The target is a Colicin D immunity protein domain-containing protein from a Gammaproteobacteria bacterium: MITINLRESLIDLLRIIASVDEQLNYEKRVPIENVLDELICGWFDDLYNPNTTLFETAFNSQERRELDRFNYFFEKYVESIPDSPKLIDLQTSDEWKKIQSLANDTINKCGWDE

The starting design is a 76-residue minibinder: VRERIKRLLVEAHYARDYQEKHRILQEIRRLAKEAGERGEMSPDLVHRFHVIAYLIFNGILDGHEPSEWLPAPNSD

Modelled complex:
């Protein structure tokens, strides 16, 4: 159960990062103060941990390479931002748009665009 | 520390207010990270607790009993 849910949840999180509409929908479902902080925590604290058996069971080697590539850029992005920006302000950020584009690229390369 | 995290996961699961649920899940994130850093929990167990917390927060475990998703008692 947990392995299947990890796989599905990480893919869904990536889809949320990739899409303005999905980010806005997430904000409506989960009434929290800062959506970006929750996306960041969901990725770095909760789901993405490439050195665990759970993760290696959930994703094949190609998928893990693509996720590692995305993680590298997402980590650099998070290190570069000053505070928890509001979602509306992110939608005019070239840096955030790049992360959205990379997330979409990862989805396409792994065949998760369905 | 693992038993405390298990109790908090159950509490978060049954919380009806998203603000309360989020507060409990932030405590779980902190406790699991600190326990892993102190060597009190394996990285695999830490990751499993974090995944369960995520699933609870996002409603994925709604309708499932804690016995279906909590780590086994002998997973020390």

The site combines acidic target residues (Glu38, Asp45, Asp46) with nonpolar ones (Ile2, Leu6, Val30, Pro31, Ile32, Leu47). The binder meets it mainly through its second helix, including positions 18 to 29, and its third, including positions 44 to 58. All structures and binding effects here are computed predictions rather than measurements. Every change is to the binder, and each design is made from and compared with the best so far, called the working design.

Should I expect Ile52Met, Tyr54Trp and Asn58Ile to leave binding intact, or change it?

They change it for the worse, in the prediction. On the third helix, the bulkier Trp54 keeps the target's Gly42, Asp46 and Leu47 but trades Ser9 for Leu13 and Tyr26. Ile58 touches the target's Tyr26 but cannot hydrogen-bond to it as asparagine does, while Met52 reaches the target's Ile4. The added nonpolar contact may not repay the lost hydrogen bonding.

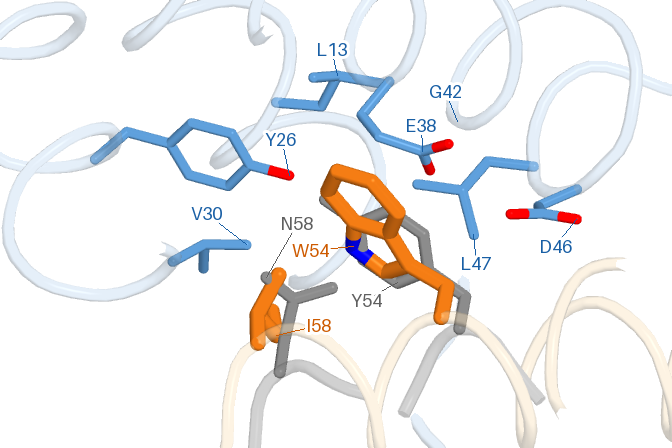
Tyr54Trp and Asn58Ile near the target's Leu13, Tyr26 and Asp46, with old side chains gray, new ones orange and target residues blue. Here and below, any dashes link polar atoms that lie close in one sampled model; the discussion ignores those that don't recur across predictions.

How would you characterise the binding outcome of Leu55Ile and Phe57Leu?

Predicted binding is impaired. Phe57 lies across the target's Val30, Ile32 and Glu38, and the smaller leucine loses Ile32. Leu55 rests against the target's Asn5, which isoleucine only grazes. Both replacements stay hydrophobic, so shape probably matters here.

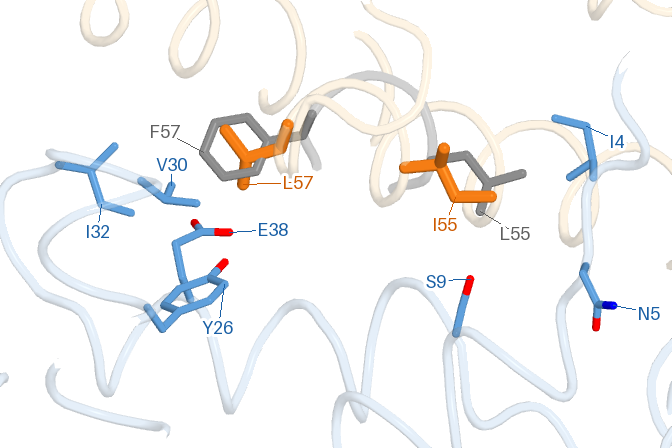
Phe57Leu and Leu55Ile with the target's Asn5, Val30, Ile32 and Glu38.

Can you tell me if Tyr18Trp, Arg29His and His47Gln compromise binding?

Yes, predicted binding is severely compromised. Arg29 forms salt bridges with the target's Glu38 and Asp46, whereas the shorter, largely neutral histidine loses Glu38 and offers Asp46 a hydrogen bond instead. Gln47 gives up histidine's hydrogen bonds to the target's Thr52 and Asp46 backbone, gaining one to Asn49. Trp18 adds the target's Val30 to its Pro31 contact. The lost charge pairing is a plausible cause, though not an isolated one.

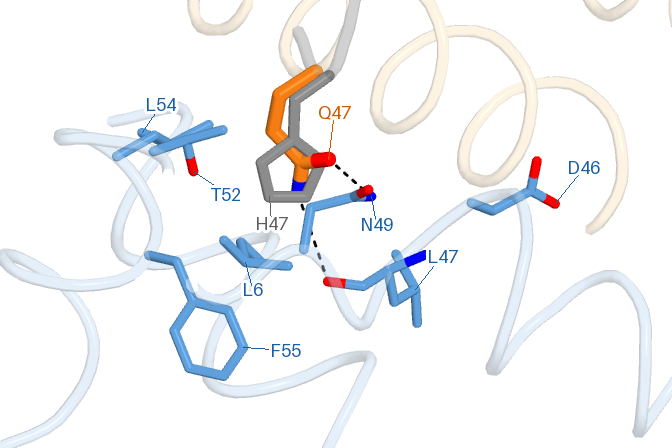
His47Gln among the target's Asp46, Leu47, Asn49 and Thr52.

Should I expect Arg29Phe and Tyr54Gln to preserve binding, or alter it?

They alter it greatly for the worse in the model, which finds no reliable placement for the binder. New contacts therefore cannot be read. The pair removes both the charge facing the target's Glu38 and Asp46 and the ring covering its Gly42 and Leu47, and either loss could matter.

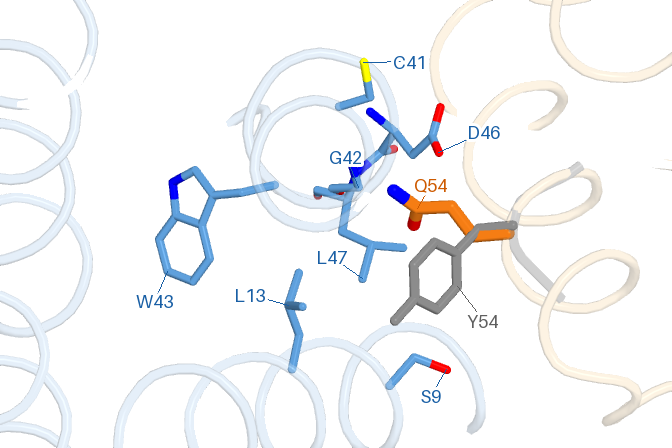
Tyr54Gln, laid onto the earlier design's pose, near the target's Gly42, Asp46 and Leu47.

What is the binding outcome of Gln19Arg, Asp44Glu and Leu61Ala?

Predicted binding is essentially unchanged. The longer Glu44 stays against the target's Thr52 and bonded to the Thr53 backbone, exchanging a hydrogen bond to the Thr53 side chain for one to the Leu54 backbone. Arg19 loses glutamine's bond to the target's Pro31 backbone, and Ala61 drops faint contacts with its Met1 and Asn5. These positions seem to have some latitude.

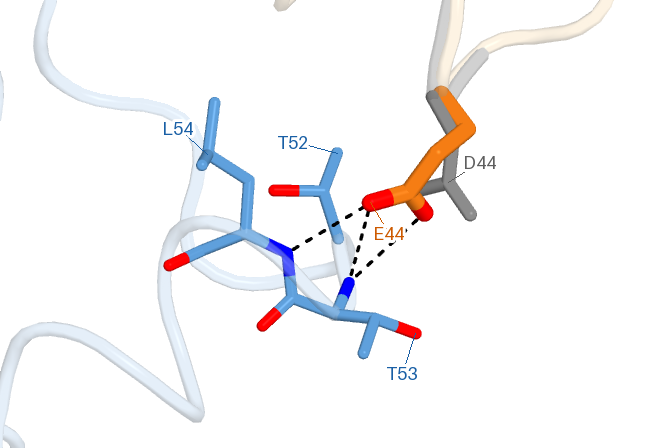
Asp44Glu beside the target's Thr52, Thr53 and Leu54.

Do Arg29Tyr, His50Arg and Val51Met compromise binding?

Yes, heavily, according to the prediction. Tyr29 hydrogen-bonds to the target's Asp46 but cannot form salt bridges. Arg50 keeps histidine's bond to the target's Asp45 backbone, and Met51 trades the target's Ile2 for Leu54. The binder's His22 also loses its bond to the target's Glu38. An arginine at position 50 does not appear to make up for the one removed from 29.

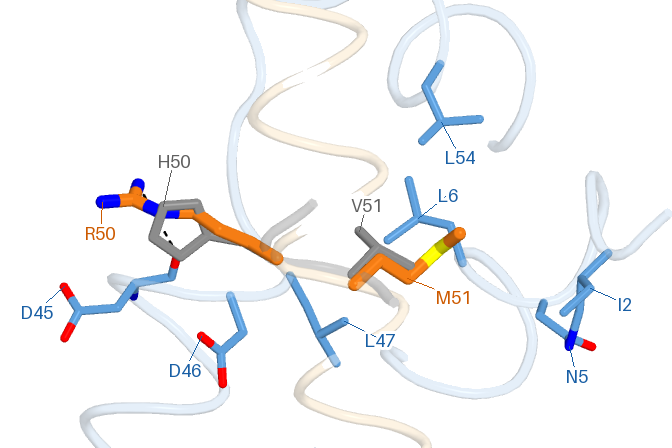
Val51Met and His50Arg with the target's Leu6, Asp45, Asp46 and Leu47.

Should I expect Arg29Asp and Trp69Leu to leave binding intact, or change it?

They change it, and the prediction is far worse. Asp29 puts a negative charge close to the target's Asp46, probably turning attraction into repulsion. The binder's His22 and His50 also lose their hydrogen bonds to the target. On the fourth helix, Leu69 settles against the target's Met1 and Ile2, where tryptophan only skims Ile2, without rescuing the design.

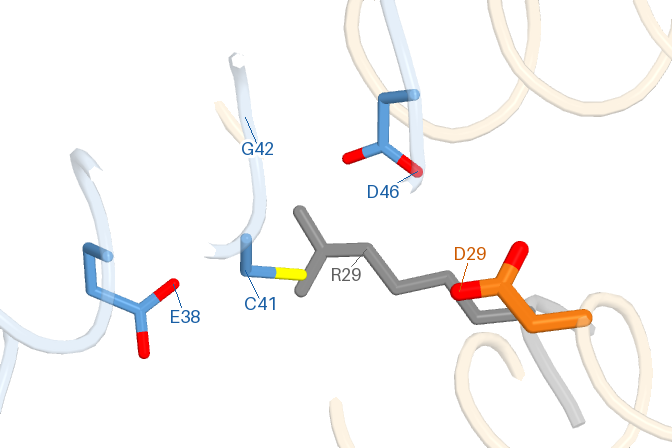
Arg29Asp facing the target's Glu38 and Asp46.

How would you characterise the binding outcome of Val51Pro, Tyr54Phe and Glu68Gln?

Predicted binding is badly impaired. Val51 nestles among the target's Ile2, Leu6 and Leu47, while proline makes only glancing contacts and, lacking a backbone NH, may distort the third helix. Phe54 retains tyrosine's contacts and adds the target's Leu13, and Gln68 gains a backbone hydrogen bond to the target's Ile2. Proline is thus the likeliest cause.

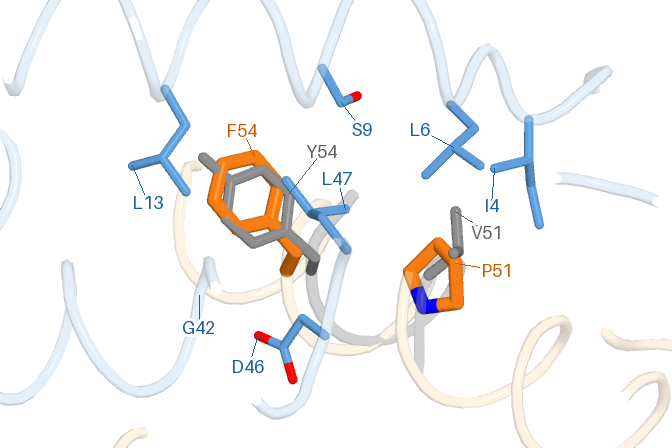
Tyr54Phe and Val51Pro near the target's Leu6, Leu13, Asp46 and Leu47.

Can you tell me if Ala12Leu and Ile60Val compromise binding?

They don't; they are predicted to strengthen it, and this becomes the working design. Position 12, on the first helix, has no lasting target contact before or after, and loop residue Val60 loses isoleucine's light touch on the target's Asn5 and Ser9. Elsewhere, the binder's Arg29 gains the target's Cys41, and its Val51 and Ile52 gain Ile4, though Val51 leaves Ile2 and Leu6. The contacts do not clearly explain the improvement.

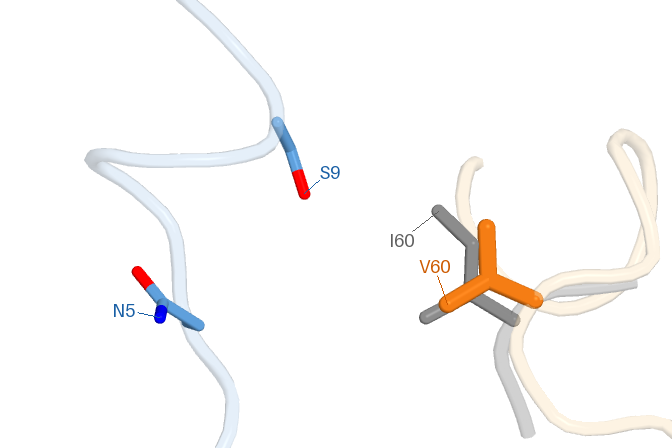
Ile60Val near the target's Asn5 and Ser9.

Should I expect His50Asn and Phe57Asp to preserve binding, or alter it?

They alter it for the worse, by a large predicted margin, and the binder adopts a different pose. His50's bond to the target's Asp45 backbone disappears, as does Phe57's contact with its Val30 and Glu38. Neither replacement holds on to the target. Aspartate is probably ill suited to lying between a nonpolar side chain and another acid.

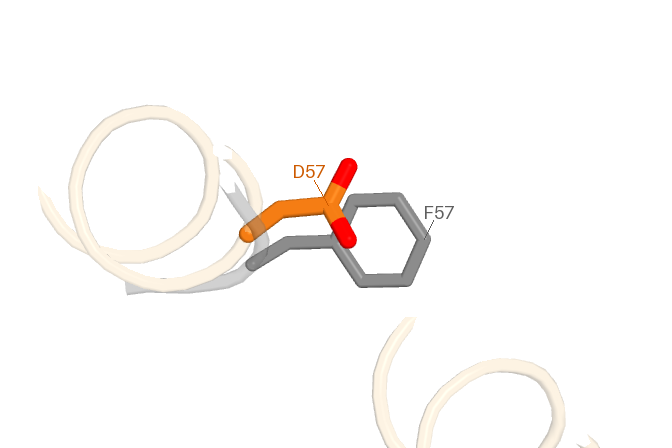
Phe57Asp, with the old binder laid onto the new pose and no target residue close enough to draw.

What is the binding outcome of Ala32Leu and His64Tyr?

Binding is about the same in the prediction, so neither change is kept. Position 32, on the second helix, stays clear of the target with either side chain. In the loop, Tyr64 leans on the target's Ile2 as histidine does, suggesting that either ring serves.

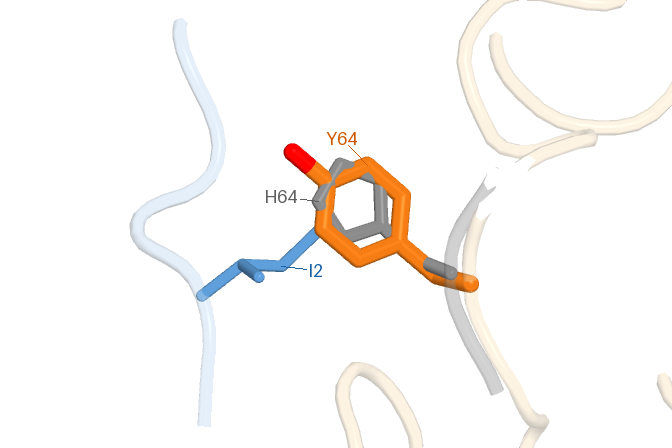
His64Tyr beside the target's Ile2.

Do His22Tyr and Glu68Asp compromise binding?

No, predicted binding is intact, though no better, and the working design stays. Tyr22 keeps histidine's contact with the target's Ile32 and lies against Glu38 instead of hydrogen-bonding to it. Asp68 loses the backbone hydrogen bond that Glu68 makes to the target's Ile2 in the working design. Either both changes are mild or they offset each other.

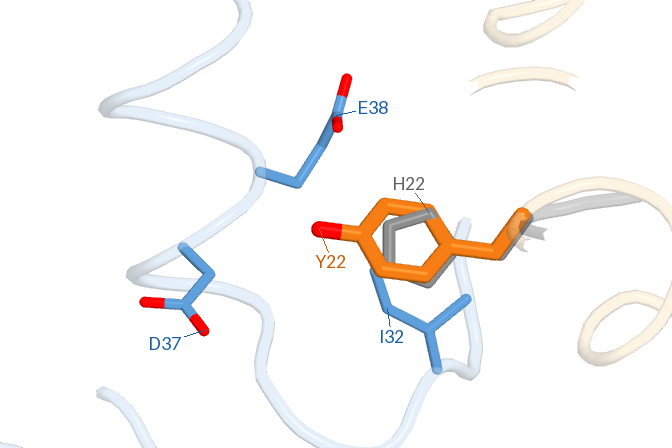
His22Tyr with the target's Ile32, Asp37 and Glu38.

Should I expect Tyr18Met, His22Tyr and Pro73Leu to leave binding intact, or change it?

They change it for the better, in the prediction, and all three enter the working design. The flexible Met18 keeps the target's Val30 and Pro31 but releases Ile32. Tyr22 covers the target's Ile32 and Glu38, and this time hydrogen-bonds to Asp37. Position 73 makes no steady contact either way, though removing proline may stabilise the fourth helix. Since Tyr22 brings no gain alongside Asp68, it cannot simply take the credit.

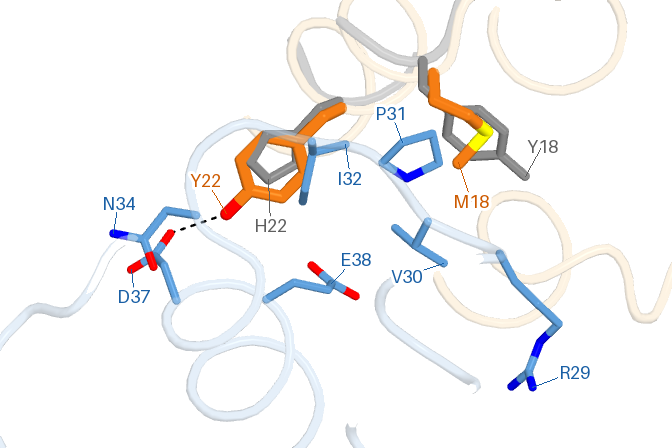
Tyr18Met and His22Tyr near the target's Val30, Pro31, Ile32, Asp37 and Glu38.

How would you characterise the binding outcome of Tyr54Ser, Phe57His and Glu68Ile?

Predicted binding is impaired. The small Ser54 keeps the target's Asp46 but loses Gly42 and Leu47. The more polar His57 loses the target's Ile32 and only brushes Val30 and Glu38. Ile68 touches the target's Met1 but lacks the backbone bond to Ile2. Reduced coverage by the third helix probably contributes to the decline.

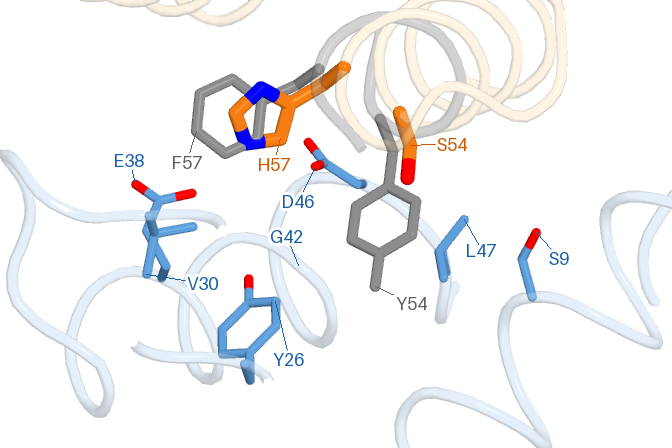
Tyr54Ser and Phe57His with the target's Val30, Glu38, Gly42, Asp46 and Leu47.

Can you tell me if Leu25Val, Arg29Lys and Asp44Glu compromise binding?

Yes, predicted binding falls sharply. Lys29 keeps the salt bridge to the target's Asp46 but loses Glu38 and Cys41, and Val25 loses leucine's slight contact with Glu38. Glu44 makes the same contacts as in the earlier design that tolerates it. Suspicion therefore falls mainly on lysine, whose compact charged tip seems unable to span both acids as arginine's broad guanidinium group does.

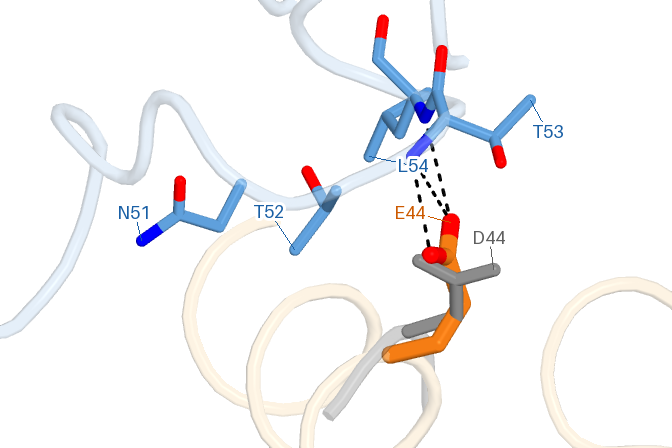
Asp44Glu next to the target's Thr52, Thr53 and Leu54.

Should I expect Tyr22His and Gln26Val to preserve binding, or alter it?

They are predicted to leave it about intact, and neither is kept. His22 holds the target's Ile32 and hydrogen-bonds to Glu38 in place of tyrosine's bond to Asp37. Val26 gives up only marginal contacts with the target's Asp37 and Cys41. Position 22 again appears to accept either polar ring.

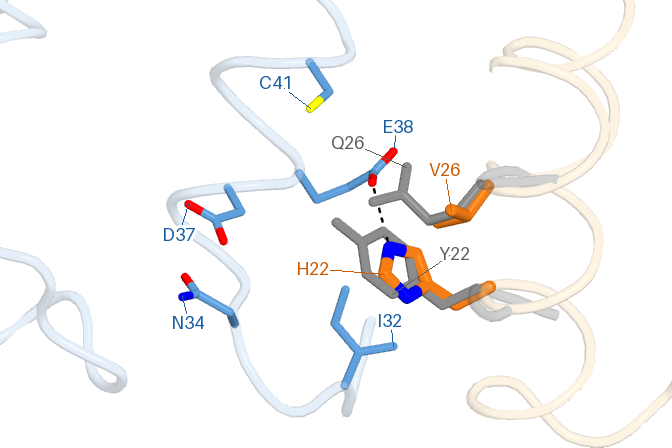
Tyr22His and Gln26Val near the target's Ile32, Asp37, Glu38 and Cys41.

The best design overall carries Ala12Leu, Tyr18Met, His22Tyr, Ile60Val and Pro73Leu. It is predicted to bind better than the start, with a confidently modelled interface: VRERIKRLLVELHYARDMQEKYRILQEIRRLAKEAGERGEMSPDLVHRFHVIAYLIFNGVLDGHEPSEWLPALNSD

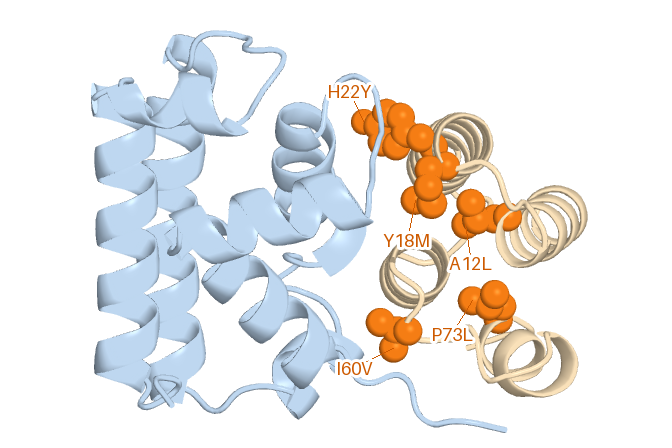
The final complex, with the target pale blue, the binder pale orange and side chains that differ from the start as orange spheres.

The predictions most consistently favor arginine at binder position 29, bridging the target's Glu38 and Asp46. Every design replacing it fares far worse, although each carries other changes too. On the third helix, they favor keeping Tyr54 over the target's Gly42, Asp46 and Leu47, and Phe57 over its Val30, Ile32 and Glu38. They also support the binder's compact, nonpolar Val51 against the target's Leu47, with His47 and His50 bonding to the backbone from Asp45 to Leu47 and Asn58 bonding to Tyr26, though none of these is tested alone.

There is more freedom at the binder's edges: histidine or tyrosine at 22 and 64, either acid at 44, and methionine or tyrosine at 18 against the target's Val30 and Pro31. The predictions argue against losing or reversing the charge at 29, or even substituting lysine, against small or polar replacements for the rings at 54 and 57, and against proline within the third helix.